Target, the small ribosomal subunit protein uS5 from Bacteroides thetaiotaomicron (possibly one domain of it): MAGVNNRVKVTNDIELKDRLVAINRVTKVTKGGRTFSFSAIVVVGNEEGIIGWGLGKAGEVTAAIAKGVESAKKNLVKVPVLKGTVPHEQSAKFGGAEVFIKPASHGTGVVAGGAMRAVLESVGITDVLAKSKGSSNPHNLVKATIEALSEMRDARMIAQNRGISVEKVFRG

Starting binder, a nanobody (VHH): EVQLVESGGGLVQAGGSLRLSCVASGITIGKHYMAWYRQPPGNERDWVATIFSSSTVSADSVKGRFTVSRDNAKNTLYLQMNSLEPEDTATYYCWDAKNKIWGQGTLVTVSS

Backbone model:
Amino acid sequence: MAGVNNRVKVTNDIELKDRLVAINRVTKVTKGGRTFSFSAIVVVGNEEGIIGWGLGKAGEVTAAIAKGVESAKKNLVKVPVLKGTVPHEQSAKFGGAEVFIKPASHGTGVVAGGAMRAVLESVGITDVLAKSKGSSNPHNLVKATIEALSEMRDARMIAQNRGISVEKVFRG
Amino acid sequence: EVQLVESGGGLVQAGGSLRLSCVASGITIGKHYMAWYRQPPGNERDWVATIFSSSTVSADSVKGRFTVSRDNAKNTLYLQMNSLEPEDTATYYCWDAKNKIWGQGTLVTVSS
């Protein structure tokens, strides 16, 4: 069942580490003319299957990052991570971006472009093959990557749903 | 109270390198978002680089030449500046975003 709600609230002391995905200067049109601000896209994760992303805007770079981190903490989800990799291949689209994620054996490392890599490392994946095509917009890539991870199912979930052993799921 | 003290500035030839230090007291820098700014003579303060918990980011004008880092044991923020150009001449400031505290600054002069 793709789309099962996997949201997590920050309760107790979940230890989250933050990563910046992108920082951009943006122009705002106000009644006084044009002004500049900064937009930061950040991810936070516990390296144990919890991941969130956020967007922060401020007139100063460091403040934009801090706001993005606080936003990401309100947008946490739990996704399957199995022995440092993902349970199966998955693709997803958001906007013009399409991402493709494949399991990889121990020792492969995280093979991904920057925006996808930030997500995958934050969630605790140590071995994975990931590619993207279409849009290279970091916002789209982050959302598509999290969507792909959210659509994945743990082998234990699949085995329970079908009444078969976990070993049979891995073989088939 | 919270204090930030920069050092390491001086006169350097174009193409040279310099490492700035910012010693902090009254805070634990590993838990704070910290930044370097610079103010060229006669101009406004300009952002250089930010360090946060597990990542850094730098302005496009210094990307690849400047590296921000910290040593939590010494409670010190660093800015390694390589391939310096006359346009890098400025007073460099350390900034703590949480407390909104500036250091006193350290002057860097790059001669041609």
């Amino acid at each position: 069942m793709a789309g099962v709600n996997n949201r997590v609230k920050v309760t107790n002391d979940i230890e989250l580490k933050d990563r910046l995905v992108a920082i951009n200067r943006v122009t705002k049109v106000t009644k006084g003319g044009r002004t500049f601000s900064f937009s930061a896209i950040v991810v936070v994760g516990n390296e144990e299957g919890i991941i969130g992303w956020g967007l922060g805007k401020a007139g100063e770079v460091t403040a934009a990052i801090a706001k993005g981190v606080e936003s990401a903490k309100k947008n946490l989800v739990k996704v399957p991570v199995l022995k440092g990799t993902v349970p199966h291949e998955q693709s997803a689209k958001f906007g013009g971006a399409e991402v493709f994620i494949k399991p990889a054996s121990h020792g492969t490392g995280v093979v991904a472009g920057g925006a996808m890599r930030a997500v995958l490392e934050s969630v605790g994946i140590t071995d994975v093959l990931a590619k993207s095509k279409g849009s290279s917009n970091p916002h789209n890539l982050v959302k598509a990557t999290i969507e792909a991870l959210s659509e994945m199912r743990d082998a234990r979930m699949i085995a329970q749903n079908r009444g078969i052993s976990v070993e049979k799921v891995f073989r088939g | 109270e919270v204090q930030l003290v920069e050092s390491g500035g001086g006169l350097v030839q174009a193409g040279g390198s310099l490492r700035l230090s910012c010693v902090a007291s009254g805070i634990t820098i590993g838990k704070h978002y910290m930044a370097w700014y610079r103010q060229p003579p006669g101009n406004e303060r300009d952002w250089v680089a930010t360090i946060f918990s597990s990542s850094t980011v730098s302005a496009d004008s210094v990307k690849g030449r400047f590296t921000v880092s910290r040593d939590n044991a010494k409670n010190t923020l660093y800015l390694q500046m390589n391939s310096l150009e006359p346009e890098d001449t400025a007073t460099y400031y350390c900034w703590d975003a949480k407390n909104k505290i500036w250091g006193q600054g350290t002057l860097v002069t790059v001669s041609s």

Residues are numbered sequentially along each chain, without antibody numbering. The site on the target has two parts: a strand carrying D18, R19 and L20, and a helix carrying V61, T62, I65, A66 and V69, with E60 just before it. The binder's CDR2 lies against the strand, while all three CDRs and the framework meet the helix.

Every structure and outcome here is a model's prediction, untested by experiment. Each mutant carries one binder edit and is compared with the reference, the best design so far, which at first is the starting nanobody.

We begin with S53I in CDR2, where serine hydrogen-bonds to target D18 through both backbone and side chain. With this edit, the complex is predicted to form less readily. The mutant has no reliable pose, so we can only suppose that a branched, nonpolar side chain suits this polar spot poorly.

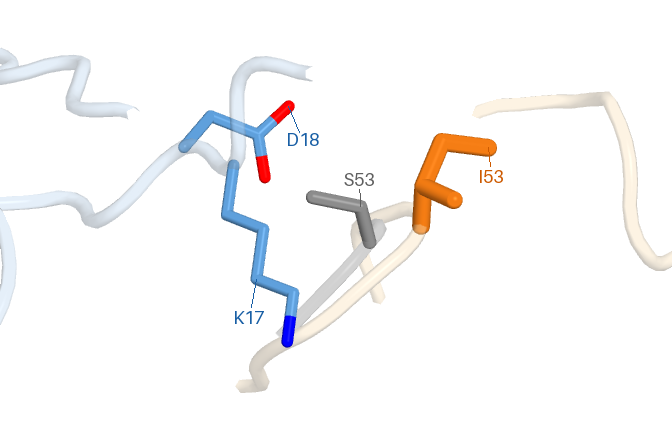
S53I near target K17 and D18, with the old side chain gray, the new one orange and target residues blue. In every panel, a dashed line is a polar contact in that particular model; the text follows the consensus of the predictions, so the two can differ.

T28N changes a CDR1 threonine that has no lasting contact with the target. For this mutant, the predicted affinity holds about steady. Asparagine makes no lasting contact either, which probably explains the indifference.

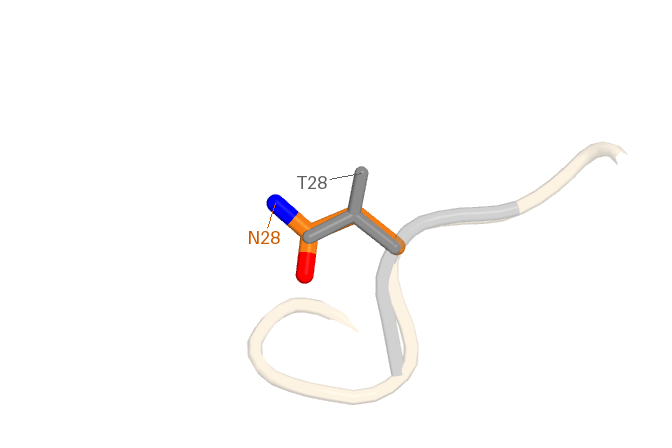
T28N, with the old binder laid onto the new pose and no target residue close enough to draw.

S53Y puts an aromatic ring in place of the serine bonded to target D18. All told, the mutant is predicted to bind far more weakly. The model finds no convincing arrangement of the complex. In this reference, the loop may depend on the serine to hold it against D18.

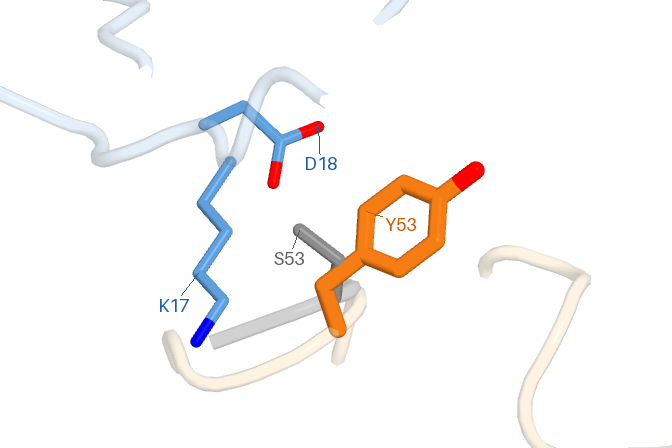
S53Y laid onto the earlier design's pose, beside target K17 and D18.

One position along, S54Y replaces a serine that hydrogen-bonds to the backbone of target D18. The complex is expected to form about as readily. Tyrosine rests against target K17 instead, and binder A97 loses touch with target T62. Gains and losses seem to cancel, and the edit is not kept.

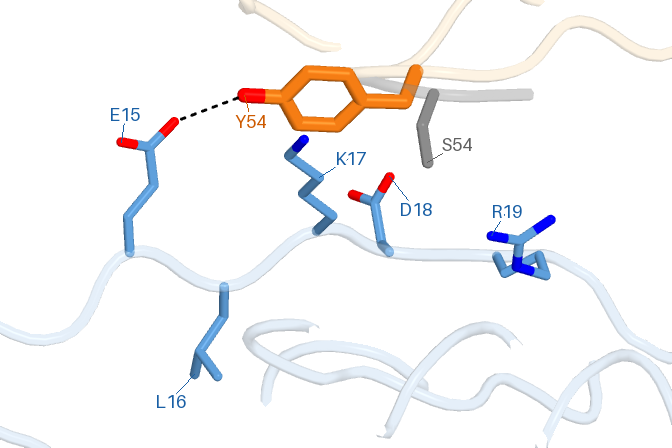
S54Y beside the target stretch from E15 to R19.

T50S removes a methyl group from a CDR2 threonine that both touches and hydrogen-bonds to target T62. The predicted affinity declines sharply, and no dependable pose emerges. Since serine retains the hydroxyl, the likely lesson is that nonpolar bulk matters here.

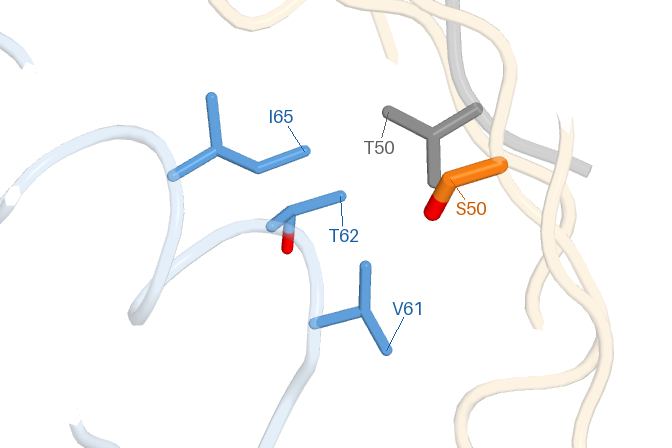
T50S with target V61, T62 and I65.

F52M changes the CDR2 phenylalanine lying against target D18, R19, L20 and I65. This mutant is predicted to bind far more strongly. Methionine keeps those contacts except L20, and binder S55 gains a hydrogen bond to D18. A flexible hydrophobic chain may fit between strand and helix better than a rigid ring, letting the loop settle. F52M enters the reference.

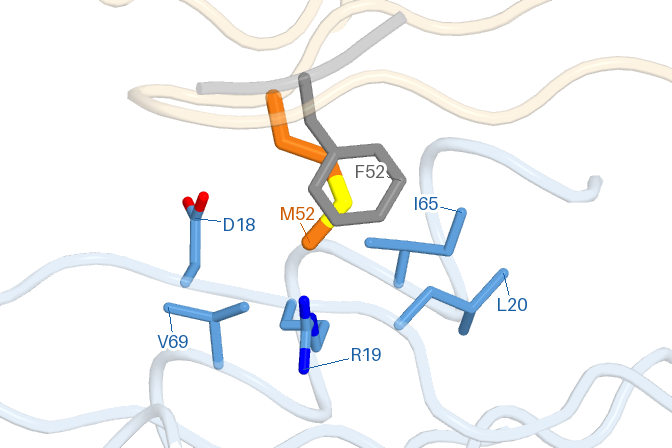
F52M among target D18, R19, L20, I65 and V69.

Y33D alters a CDR1 tyrosine that hydrogen-bonds to target D18 and covers I65, A66 and V69 on the helix. If the binder takes this edit, the modelled complex forms far less readily. Aspartate gives up the helix contacts and brings its negative charge close to D18, while neighboring contacts rearrange. Repulsion and lost packing probably both contribute.

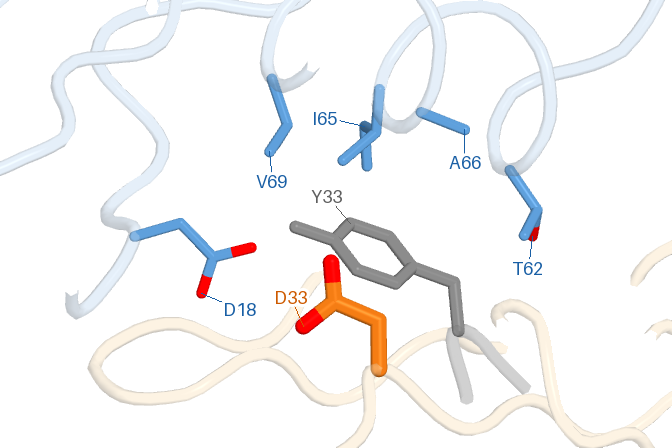
Y33D with target D18, T62, I65, A66 and V69.

S55Y replaces a CDR2 serine that now hydrogen-bonds to the backbone and side chain of target D18. The computed affinity declines. Tyrosine leans on target R19 and L20, but the serine's bonds disappear, as do bonds from binder S54 to D18. The added packing apparently cannot pay for the damaged polar network.

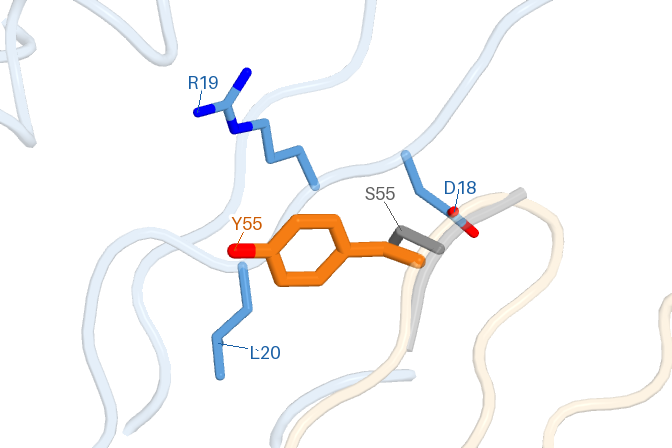
S55Y beside target D18, R19 and L20.

Y33R puts a positive charge in place of the tyrosine spanning target D18 and the helix. Overall, the mutant is predicted to bind far more weakly. Arginine forms a salt bridge with D18 and still touches I65 and A66, yet misses V69, and binder T50 loses its packing against target T62. Complementary charge seems a poor substitute for the ring's fit.

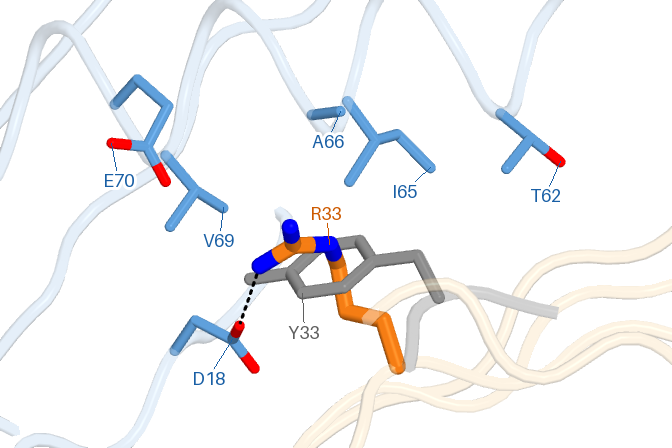
Y33R with target D18, T62, I65, A66, V69 and E70.

S53G strips the side chain from the serine that holds target D18. The complex is expected to form far less readily, and its pose is uncertain. Glycine adds no bulk, so crowding cannot be the cause. A missing hydroxyl or a floppier loop is more plausible.

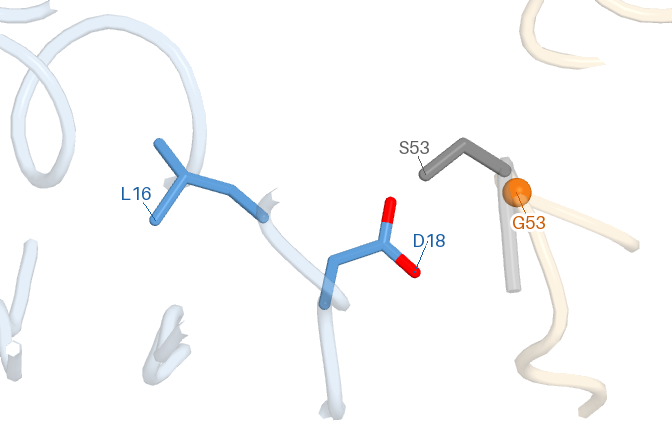
S53G laid onto the earlier design's pose, near target L16 and D18.

M52R changes the methionine nestled against target D18, R19 and I65. For this mutant, the predicted affinity falls steeply. No trustworthy pose is available, but a charge may be costly in this partly hydrophobic spot, especially beside the positive R19.

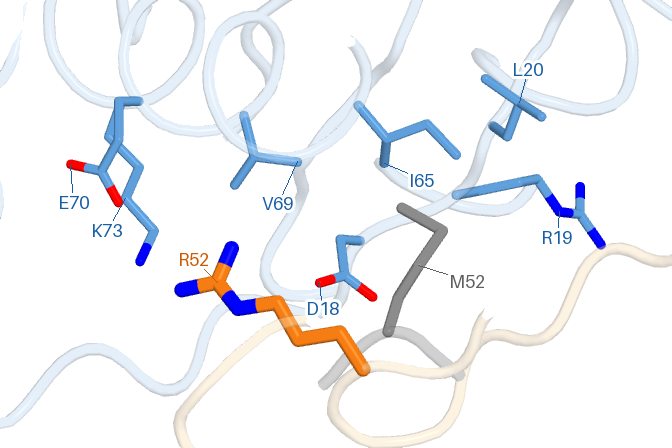
M52R laid onto the earlier design's pose, with target D18, R19, L20, I65, V69, E70 and K73.

In CDR3, A97E lengthens an alanine that touches target T62. On balance, the mutant is predicted to bind more strongly. Glutamate reaches both T62 and A63, while binder Y37 gains a hydrogen bond to T62 and binder W95 packs against it. Fuller coverage of the helix's start appears to outweigh the nearby like charge of target E60. A97E joins F52M in the reference.

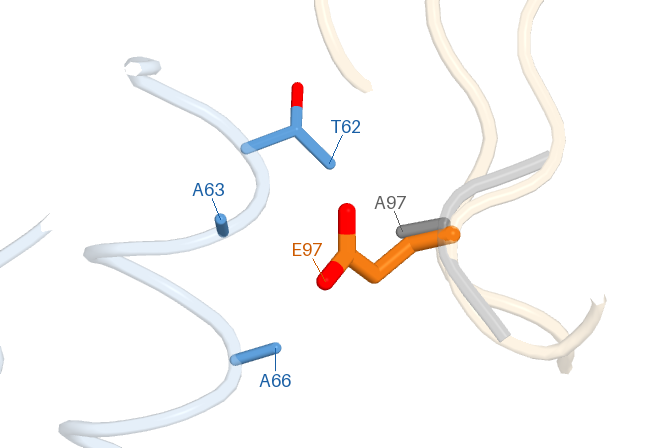
A97E against target T62, A63 and A66.

T50I exchanges the threonine that contacts and hydrogen-bonds to target T62 for a larger, nonpolar residue. The complex is predicted to form more readily. Isoleucine lies against target V61, T62 and I65. In the framework, binder W47 gains contacts with target I23 and F38, and binder D46 forms a salt bridge with target R25, although binder Y37 loses its bond to T62. As with T50S, hydrophobic filling seems to count for more than the hydroxyl. T50I is carried forward too.

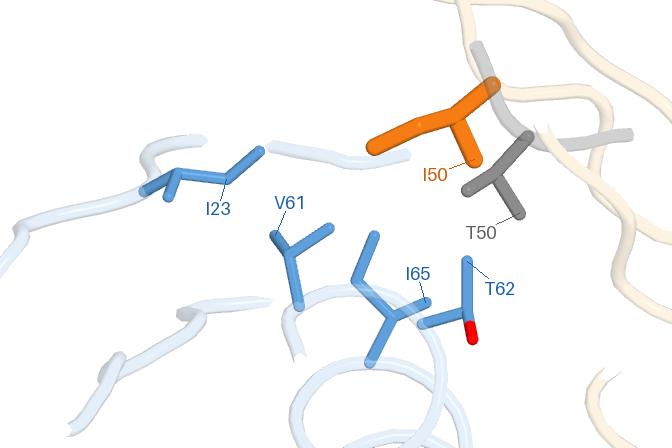
T50I with target I23, V61, T62 and I65.

A35V enlarges a CDR1 alanine that only grazes target T62. The expected affinity declines sharply. Valine does press against T62, but binder I50 and W95 lose their packing there, and W95 loses a hydrogen bond to target E60. The extra bulk probably displaces more useful neighbors.

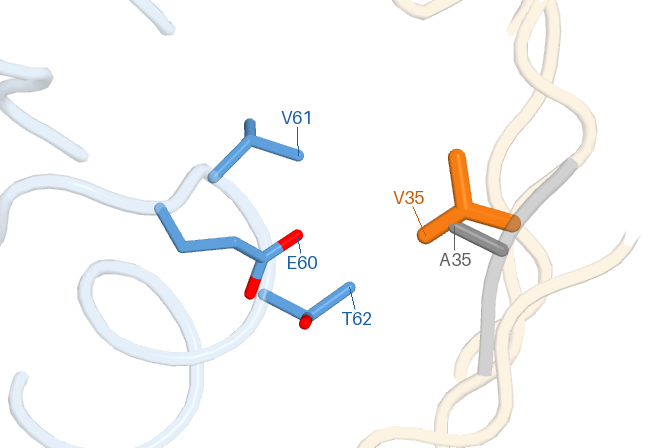
A35V near target E60, V61 and T62.

E97V replaces the glutamate resting on target T62 and A63. All told, this mutant is predicted to bind far more weakly. Valine touches only T62, and other contacts drop away: binder Y33 with target A66, binder W47 with target F38, and binder I50 with target V61. A short, branched side chain may unseat the binder from the helix.

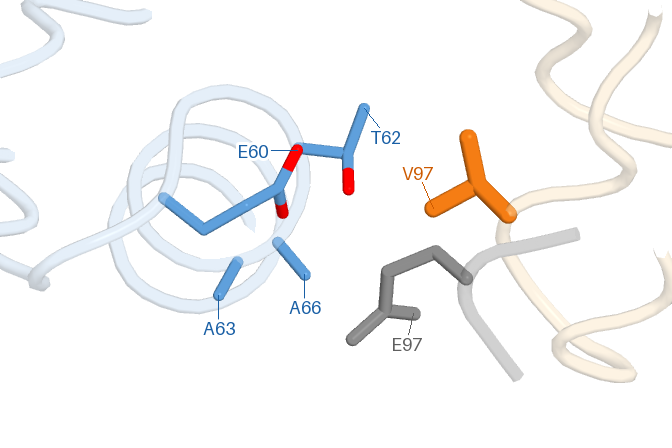
E97V with target E60, T62, A63 and A66.

T56S trims a CDR2 threonine with no persistent target contact. With this edit, the modelled complex forms about as readily. Serine also stays clear of the target, so there is presumably little to gain or lose, and the reference stands.

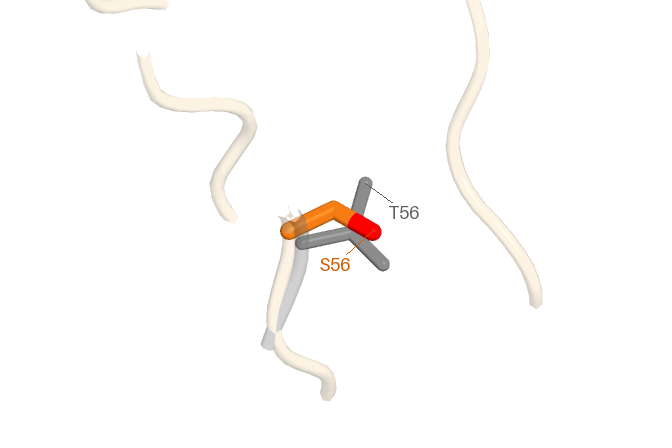
T56S, with no target residue near enough to draw.

S53Y now returns in a reference containing F52M, A97E and T50I, where the serine still makes both its bonds to target D18. The predicted affinity holds about steady. Tyrosine keeps the backbone bond and gives up the side-chain one. The same edit was very costly in the starting binder, so the improved interface may depend less on this serine, though we cannot credit any one edit. Serine is retained.

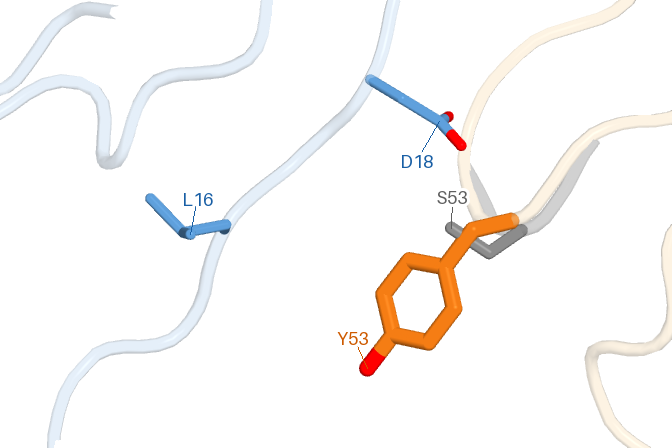
S53Y beside target L16 and D18.

Y33M substitutes a flexible hydrophobic chain for the tyrosine that bonds to target D18 and covers I65, A66 and V69. This mutant is predicted to bind more weakly. Methionine touches T62, I65 and A66 but neither D18 nor V69. Binder E97 gains a bond to T62, while binder M52 loses target R19 and binder W95 loses target E60. Of the residues tried here, only tyrosine engages both D18 and V69, which may explain its advantage.

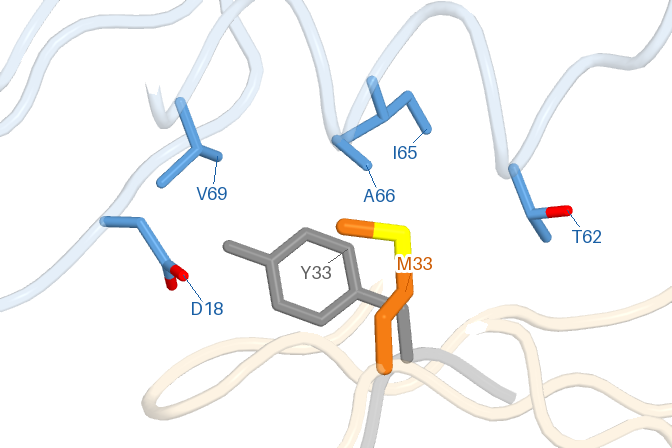
Y33M with target D18, T62, I65, A66 and V69.

The best design overall carries T50I, F52M and A97E. It has a confidently modelled interface and is predicted to bind far more strongly than the starting nanobody.

Its sequence is: EVQLVESGGGLVQAGGSLRLSCVASGITIGKHYMAWYRQPPGNERDWVAIIMSSSTVSADSVKGRFTVSRDNAKNTLYLQMNSLEPEDTATYYCWDEKNKIWGQGTLVTVSS

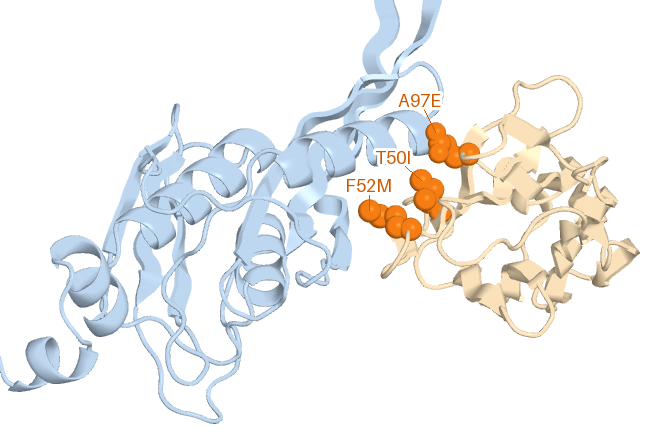
The whole final complex, with the target pale blue, the binder pale orange and side chains that differ from the start as orange spheres.

What does this target want from a binder? Along its strand, the predictions favor small hydrogen-bond donors around target D18, supplied by binder S53, S54 and S55. Between strand and helix, they favor tyrosine at binder position 33 and flexible, uncharged methionine at 52. On the helix, they favor hydrophobic isoleucine at binder position 50, small alanine at 35 and long glutamate at 97. Binder Y37 and W95 complete the interface at target E60, with binder W47 on the I23, F38 and V61 patch and binder D46 paired with target R25.

The predictions argue against either charge at binder position 33, arginine at 52, a smaller residue at 50, valine at 35 or 97, and a bulky ring at 55. Position 53 tolerates tyrosine only in the improved interface, and the edits at 28, 54 and 56 make little difference. Throughout, a new contact is best judged together with the neighboring contacts it preserves or displaces.